Q: The target is a transcriptional regulator from Alteromonadales, possibly a single domain of it: MSPEFKKCVAAAGGTQKQLAEKLGITEQAVGKWKNKKIPVMRSIEIERVLGIDRSILRPDIYHANKDVA

The starting antibody Fv, numbered sequentially along each chain, is: VH: EVQLLESGGDLIQPGGSLRLSCAASGVTLSNYAMSWVRQAPGKGLEWVSIIYINGSTRYADSVKGRFTISRDNSKNTLYLQMHSLRAEDTAVYYCAREYLFYDMDVWGKGTTVTVSS VL: DIVMTQSPSFLSASVGDRVTITCRASQGIRSVLAWYQQKPGKAPKLLIQAASTLASGVPSRFSGSGSGTEFTLTISSLQPEDFATYYCQQLFSRRSTFGQGTKVEIK

A model of the two together, with the target as the first chain:
Amino acid sequence: MSPEFKKCVAAAGGTQKQLAEKLGITEQAVGKWKNKKIPVMRSIEIERVLGIDRSILRPDIYHANKDVA
Amino acid sequence: EVQLLESGGDLIQPGGSLRLSCAASGVTLSNYAMSWVRQAPGKGLEWVSIIYINGSTRYADSVKGRFTISRDNSKNTLYLQMHSLRAEDTAVYYCAREYLFYDMDVWGKGTTVTVSS
Amino acid sequence: DIVMTQSPSFLSASVGDRVTITCRASQGIRSVLAWYQQKPGKAPKLLIQAASTLASGVPSRFSGSGSGTEFTLTISSLQPEDFATYYCQQLFSRRSTFGQGTKVEIK
């Protein structure tokens, strides 16, 4: 289980079911991310919903945003 | 039925402070990202601030350093603490729920802040 | 910040007309765009999410399209109750921004 996936689960409440509920998708869809990079559009969604910086979720695509708070 | 109700708007002098409240019913605020959006008289919508589910926050440049968004989960209430108010902060302030992503699906009725000497 | 530019700023049309409002982003925002309707003295109401998905309870005469930098809101047959101001909003960047609005007047 990737570090970024663990962050998503924790921010949603601690379970994959809670993560799926917060994102409006199935637990099976969420489960596909355990061993893969989080899809690019999902990283935008996760940031907008949960508040995890997209640069943490997809550092291969995004640079950290220094405009915090 | 999900409802948001803002309060705390007032007439205040430049440099003053106000705290706006947004009371929610029919929804648990901590399950959603929540935003403040304002609209100056006769003008368009301006996004002000957001608080995400994980508690992190973001602000528009025009209010950064002067406004603080927060929530009290035990009261199911969103707040906007405003300091160093300026004439350009005069607006109707709306709170809005962000549903999932890409939208603000529930809005309050607004509360009016007037900053005038 | 991503600048959202709507055109036209003002539009006058007859009942039954097809109305098109455009929104241009200063940089790519994929499909992370919403459309809102606001009537005088009222809070905005969500019309379209994710550029093209109709919000619950919104009449099917409303539709949205576009991705990247160019987006369109279409009203296929304008009704008297569609007199309002329409706003686009990008939610792609951390600092969301709205377009300046398009006021639609019924002739």

A: Every structure and binding outcome here is a computed prediction, not a measurement.

Q: Heavy A33 grazes target R48 and V49, while heavy Y52 and N54 lie against target L50 and G51, N54 hydrogen-bonding to their backbone. Does heavy A33→V + Y52→K + N54→K weaken predicted binding?

A: Yes, greatly, and no reliable pose emerges. Lysines may fit that stretch of backbone poorly, though the three substitutions can't be separated.

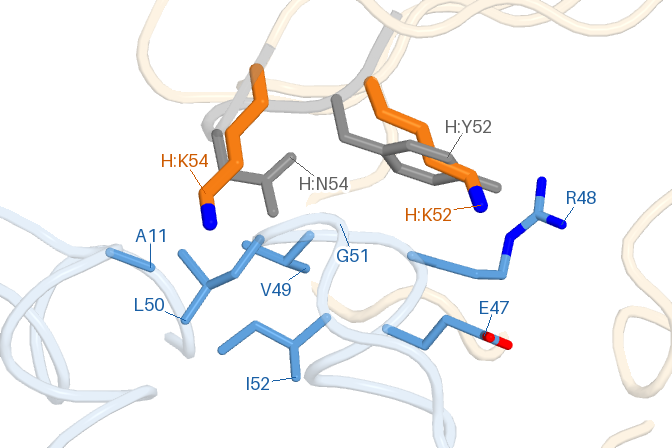
Heavy Y52→K + N54→K near target R48, L50 and G51, with old side chains gray, new ones orange and target residues blue. Dashes in these pictures mark polar contacts in a single prediction; the text counts only contacts that most of the models share.

Q: Heavy N31 touches target K22, heavy N54 bonds to the target backbone, and heavy Y59 has no steady contact. After heavy N31→D + N54→Y + Y59→V, how well should it bind?

A: Probably less well than the start, and its placement is uncertain. Losing the asparagine's hydrogen bonds at 54 is one plausible cause.

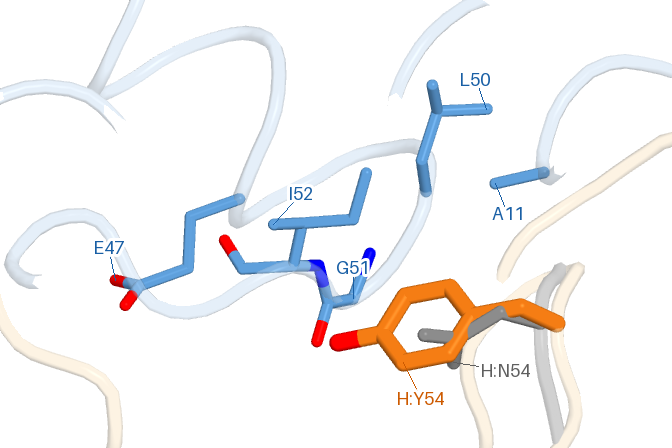
Heavy N54→Y, overlaid on the earlier pose, near target L50 and G51.

Q: Heavy Y102 rests on target M41 and E45. Does predicted binding survive heavy Y102→L intact?

A: No, it weakens. Leucine meets target E45 and R48 but leaves M41, and heavy N54 and S56 lose hydrogen bonds to target G51. Those losses may outweigh the new packing.

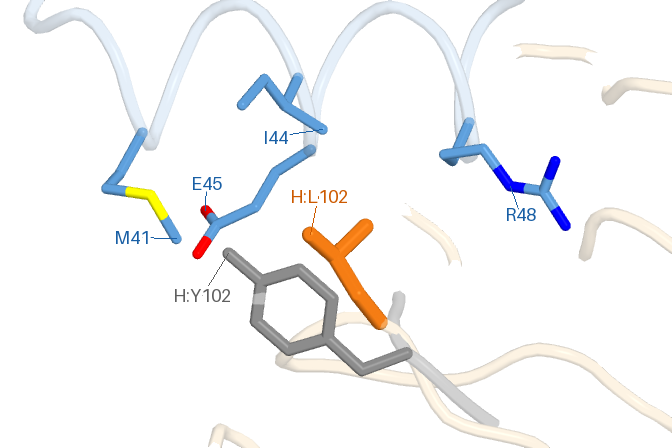
Heavy Y102→L among target M41, E45 and R48.

Q: Heavy N31 touches target K22, light V32 brushes target M41 and I44, and light F92 covers I44. Is heavy N31→A + light V32→A + F92→L predicted to bind less or more avidly?

A: About equally, so the start remains the working design. Both alanines make little contact, but light L92 keeps the packing on target I44 and the backbone bond to R54. An aromatic ring seems optional there.

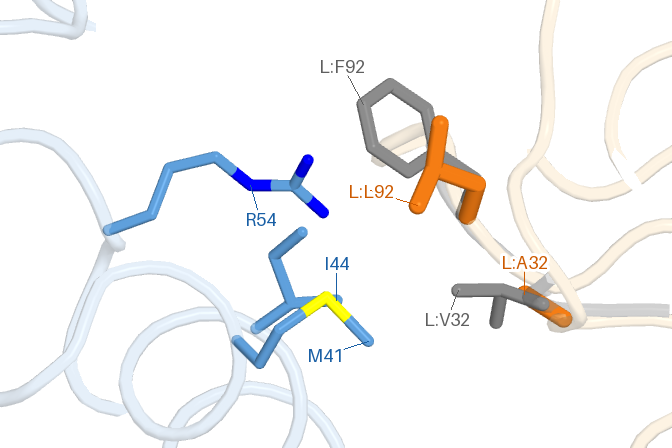
Light F92→L + V32→A beside target M41, I44 and R54.

Q: Heavy L100 touches target L23 and G24, and heavy Y102 target M41 and E45. Light R94 contacts target E47 and N65 and pairs with D53. Would I regret ordering heavy L100→I + Y102→L + light R94→W?

A: No, predicted binding improves, and this becomes the working design. Heavy I100 stays on target L23, and heavy L102 meets E45 and R48. Light W94 lies against target D67 and bonds through its backbone to R48, while heavy A33 and I50 gain packing on target V49 and R48. Since heavy Y102→L hurt alone, the gain probably depends on one or both of its companions.

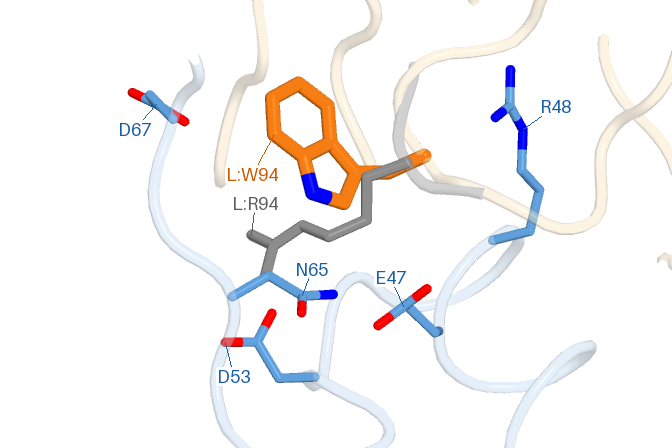
Light R94→W near target R48, D53 and D67.

Q: Heavy A33, I100 and L102 contact target V49, L23 and the E45/R48 pair, respectively. Describe the change in predicted affinity from heavy A33→I + I100→Q + L102→N.

A: It falls steeply, leaving no dependable pose. Polar amides may be poor replacements for nonpolar packing, and isoleucine may crowd target V49.

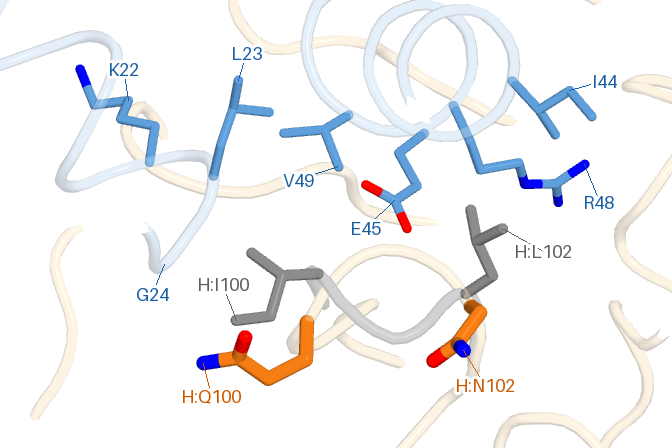
Heavy L102→N + I100→Q, overlaid on the earlier pose, near target L23, E45 and R48.

Q: Light F92 covers target I44, light R95 forms a salt bridge with target D67, and light S96 grazes target R48. Does light F92→R + R95→E + S96→N make a weaker binder in the model?

A: Yes, much weaker, with no settled pose. A charge against nonpolar target I44, or an acid near D67, could be responsible.

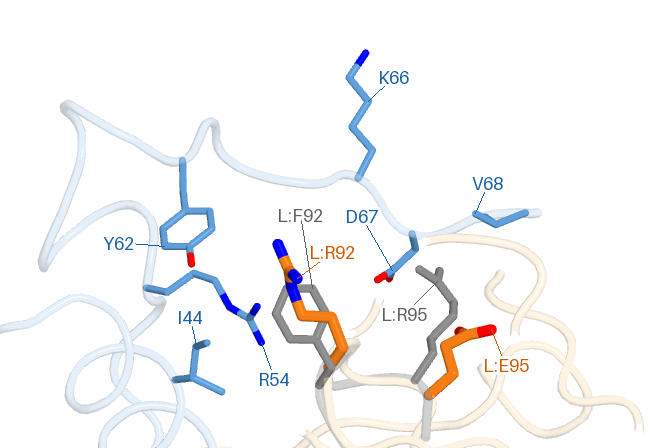
Light F92→R + R95→E, overlaid on the earlier pose, near target I44 and D67.

Q: Heavy Y52 sits against target R48, L50 and G51. After heavy Y52→W, how well should it bind?

A: Probably far less well, and no convincing pose is found. This lone substitution suggests a snug site that can't accommodate the larger double ring.

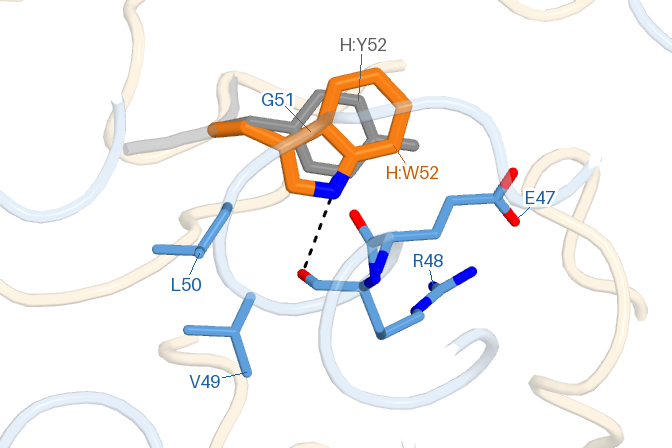
Heavy Y52→W beside target R48, L50 and G51.

Q: Heavy N31 touches target K22, light R30 touches target M41, and light S93's backbone bonds to target R48. Does modelled binding survive heavy N31→W + light R30→F + S93→W?

A: No, it weakens. Those contacts all persist, and heavy W31 adds target E21, so they don't explain the decline.

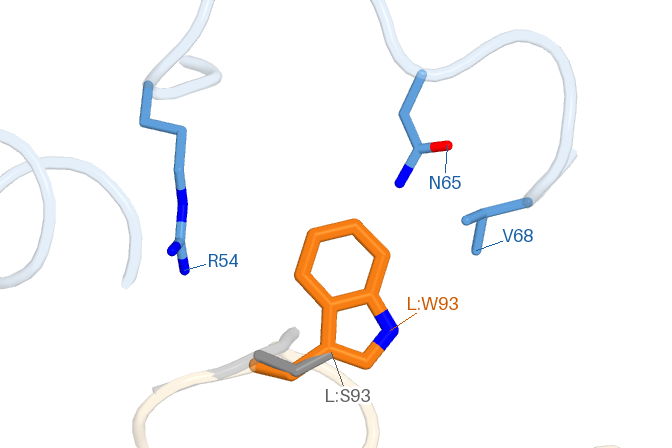
Light S93→W near target R54, N65 and V68.

Q: Heavy Y52 and N54 hold target L50 and G51, and light S93 bonds to target R48. Is heavy Y52→F + N54→I + light S93→L expected to bind less or more avidly than the working design?

A: Far less avidly, without a trustworthy pose. All three side chains lose their hydrogen-bonding groups, which may matter most at heavy 54, where asparagine engages the target backbone.

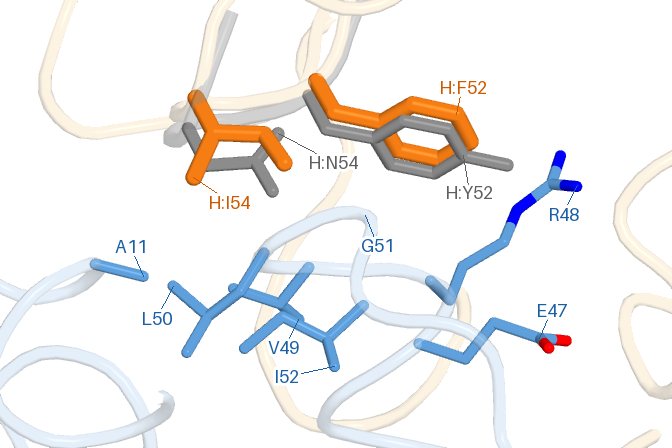
Heavy Y52→F + N54→I near target R48, L50 and G51.

Q: Heavy S56 skims target G51, light L91 presses on target R48, and light R95 pairs with target D67. Is heavy S56→D + light L91→K + R95→A an order I'd regret?

A: Probably; predicted binding gets much worse and the pose is unresolved. Lysine beside positively charged target R48 is a likely culprit, though it isn't tested alone.

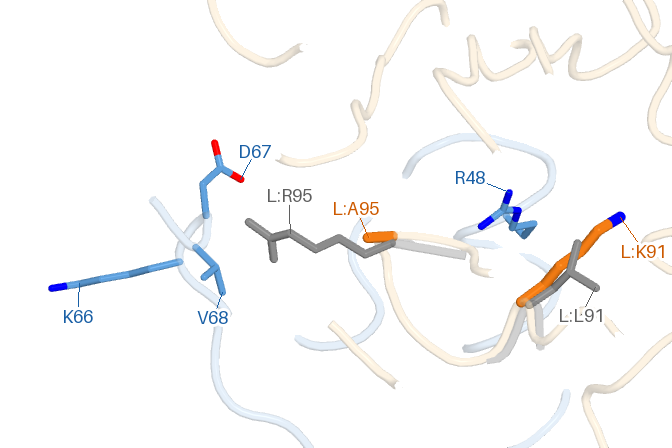
Light L91→K + R95→A, overlaid on the earlier pose, near target R48 and D67.

Q: Light W94 lies against target D67, its backbone bonded to R48. What does light W94→K do to predicted affinity?

A: It falls. Lysine keeps the backbone bond, touches target E47 and forms a salt bridge with D53, but leaves D67. A broad ring seems worth more here than a charge pair.

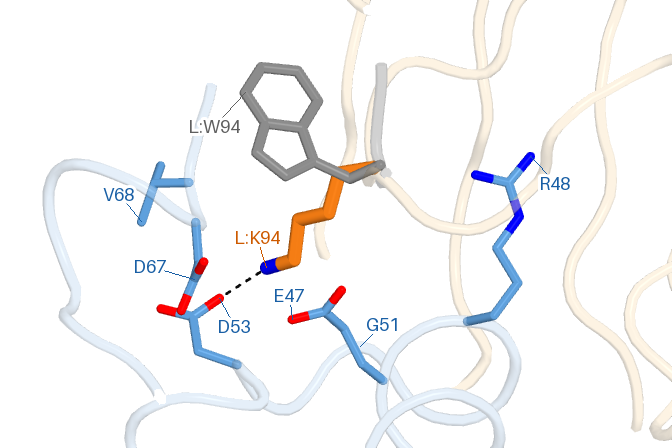
Light W94→K among target E47, R48, D53 and D67.

Q: Heavy D103 has no steady target contact. Does heavy D103→S weaken predicted binding?

A: No, it strengthens it, giving a new working design. Serine makes no steady contact either, so any effect is presumably indirect, perhaps through loop shape or charge.

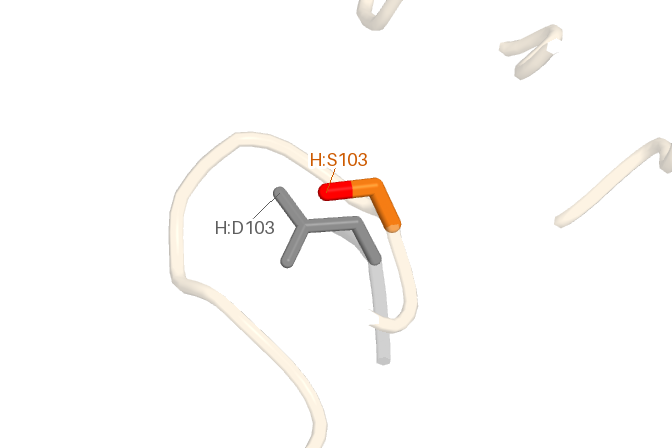
Heavy D103→S, with no target residue close enough to draw.

Q: Heavy I53 and N54 bond backbone to backbone with target V49 and L50, and heavy L102 touches target I44, E45 and R48. After heavy I53→P + N54→G + L102→V, how well should it bind?

A: Probably far less well. The pose shifts: heavy P53 moves onto target R48 and G51, heavy G54 loses steady contact, and heavy V102 trades target R48 for M41. Proline has no backbone NH and glycine no side chain, which may undo the hydrogen-bond network.

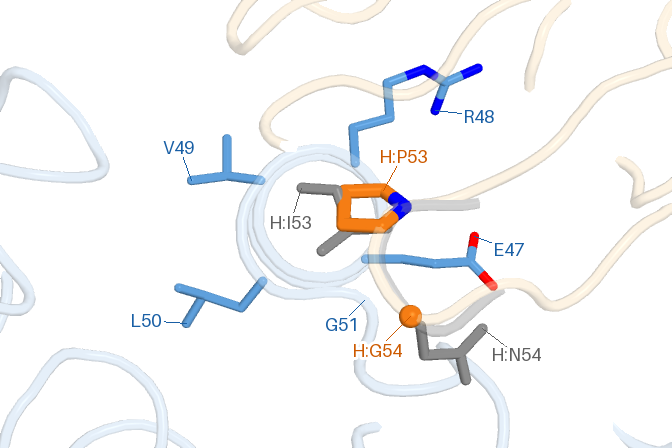
Heavy I53→P + N54→G near target R48 through G51, with the old binder overlaid on the new pose.

Q: Heavy S56 skims target G51, heavy I100 touches target L23 and V49, and light S93 bonds to target R48 and V68. Does computed binding survive heavy S56→Q + I100→L + light S93→R?

A: No, it weakens sharply. Heavy L100 trades target V49 for G24, and light R93 loses the bond to target V68. Heavy I50 also leaves target R48, and heavy N54 loses its bond to target G51. Several small losses may add up.

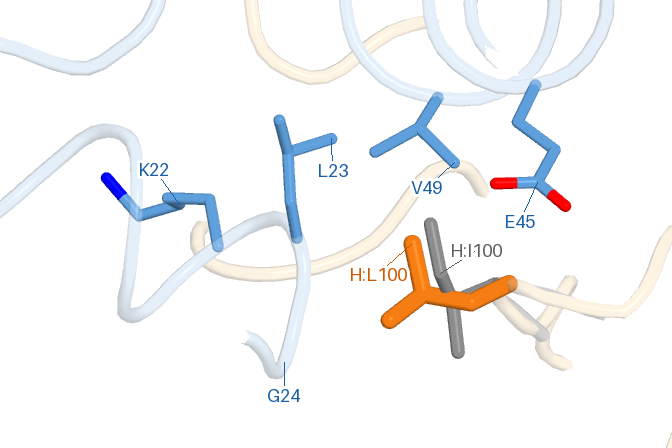
Heavy I100→L near target L23, G24 and V49.

Q: Heavy Y99 and light S31 have no steady contacts, and light R95 now only brushes target A69. Is heavy Y99→S + light S31→N + R95→L predicted to bind less or more avidly?

A: More avidly, and it becomes the working design. Heavy S99 stays clear of the target, while light N31 and L95 merely graze target M41 and A69. The contacts offer no explanation.

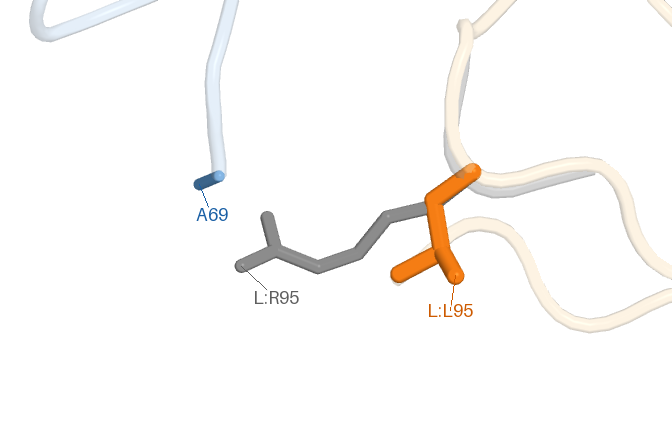
Light R95→L beside target A69.

Q: Heavy S35 grazes target R48, light R30 rests on target M41, and light N31 just reaches it. Would I regret heavy S35→T + light R30→L + N31→T?

A: Probably; predicted binding gets worse. Both light positions keep their contacts, but heavy T35 loses touch with target R48 and heavy A33 leaves target V49. That loosening may outweigh new packing by light V32 and W94.

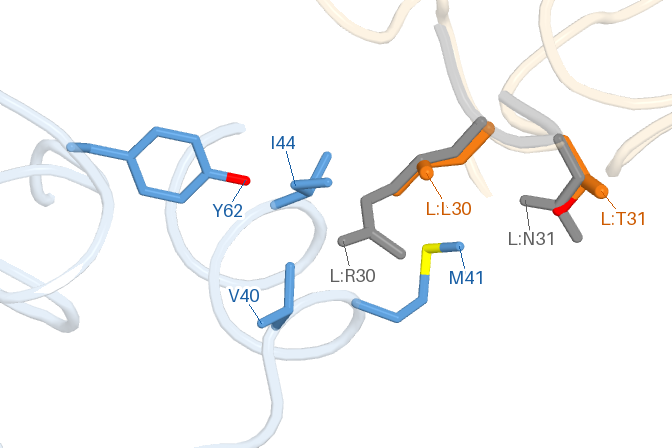
Light R30→L + N31→T near target M41 and I44.

Q: Heavy S30 has no steady contact, heavy N54 bonds to target L50 and G51, and heavy L102 touches target E45 and R48. Describe the change in predicted affinity from heavy S30→D + N54→M + L102→Y.

A: It drops a long way, and the pose shifts. Heavy D30 stays out of contact, and heavy Y102 gains a hydrogen bond to target E45. The backbone bonds of heavy 53 and 54 slip by one residue, to target R48 and V49, perhaps because methionine can't reproduce asparagine's anchoring.

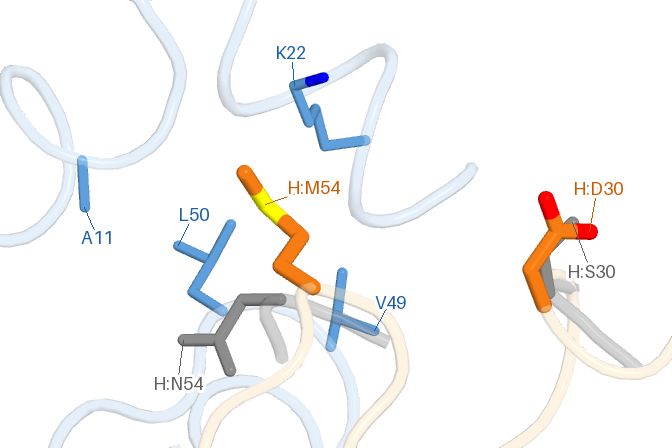
Heavy N54→M + S30→D near target K22, V49 and L50, with the old binder overlaid on the new pose.

Q: Which design is best overall?

A: The one carrying heavy Y99→S + L100→I + Y102→L + D103→S and light S31→N + R94→W + R95→L. It is predicted to bind far better than the start, with a confidently modelled interface.

Its sequence is: VH: EVQLLESGGDLIQPGGSLRLSCAASGVTLSNYAMSWVRQAPGKGLEWVSIIYINGSTRYADSVKGRFTISRDNSKNTLYLQMHSLRAEDTAVYYCARESIFLSMDVWGKGTTVTVSS VL: DIVMTQSPSFLSASVGDRVTITCRASQGIRNVLAWYQQKPGKAPKLLIQAASTLASGVPSRFSGSGSGTEFTLTISSLQPEDFATYYCQQLFSWLSTFGQGTKVEIK

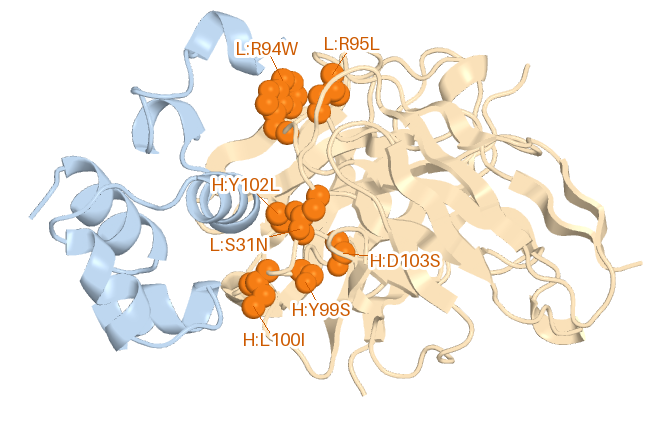
The whole final complex, with the target pale blue, the binder pale orange and side chains that differ from the start as orange spheres.

Q: What does this target want from a binder?

A: The predictions favor a close fit to target R48 through G51, where a helix gives way to a loop. Heavy Y52 supplies a ring, heavy I53 packing and a backbone bond, and heavy N54 a small hydrogen-bonding amide. Every design altering these three fares worse, though only Y52→W is tested alone.

Target R48 is held by acidic heavy E98, the leucines at heavy 102 and light 91, and the backbone of light 93 and 94. Around it, the models favor nonpolar side chains: small heavy A33 on target V49, heavy I100 on target L23, and phenylalanine or leucine at light 92 on target I44. At light 94, tryptophan outperforms lysine.

They disfavor tryptophan at heavy 52 and leucine at heavy 102 as a lone substitution. Less certainly, they argue against positive charges at light 91 and 92, polar amides at heavy 100 and 102, and bulk at light 93.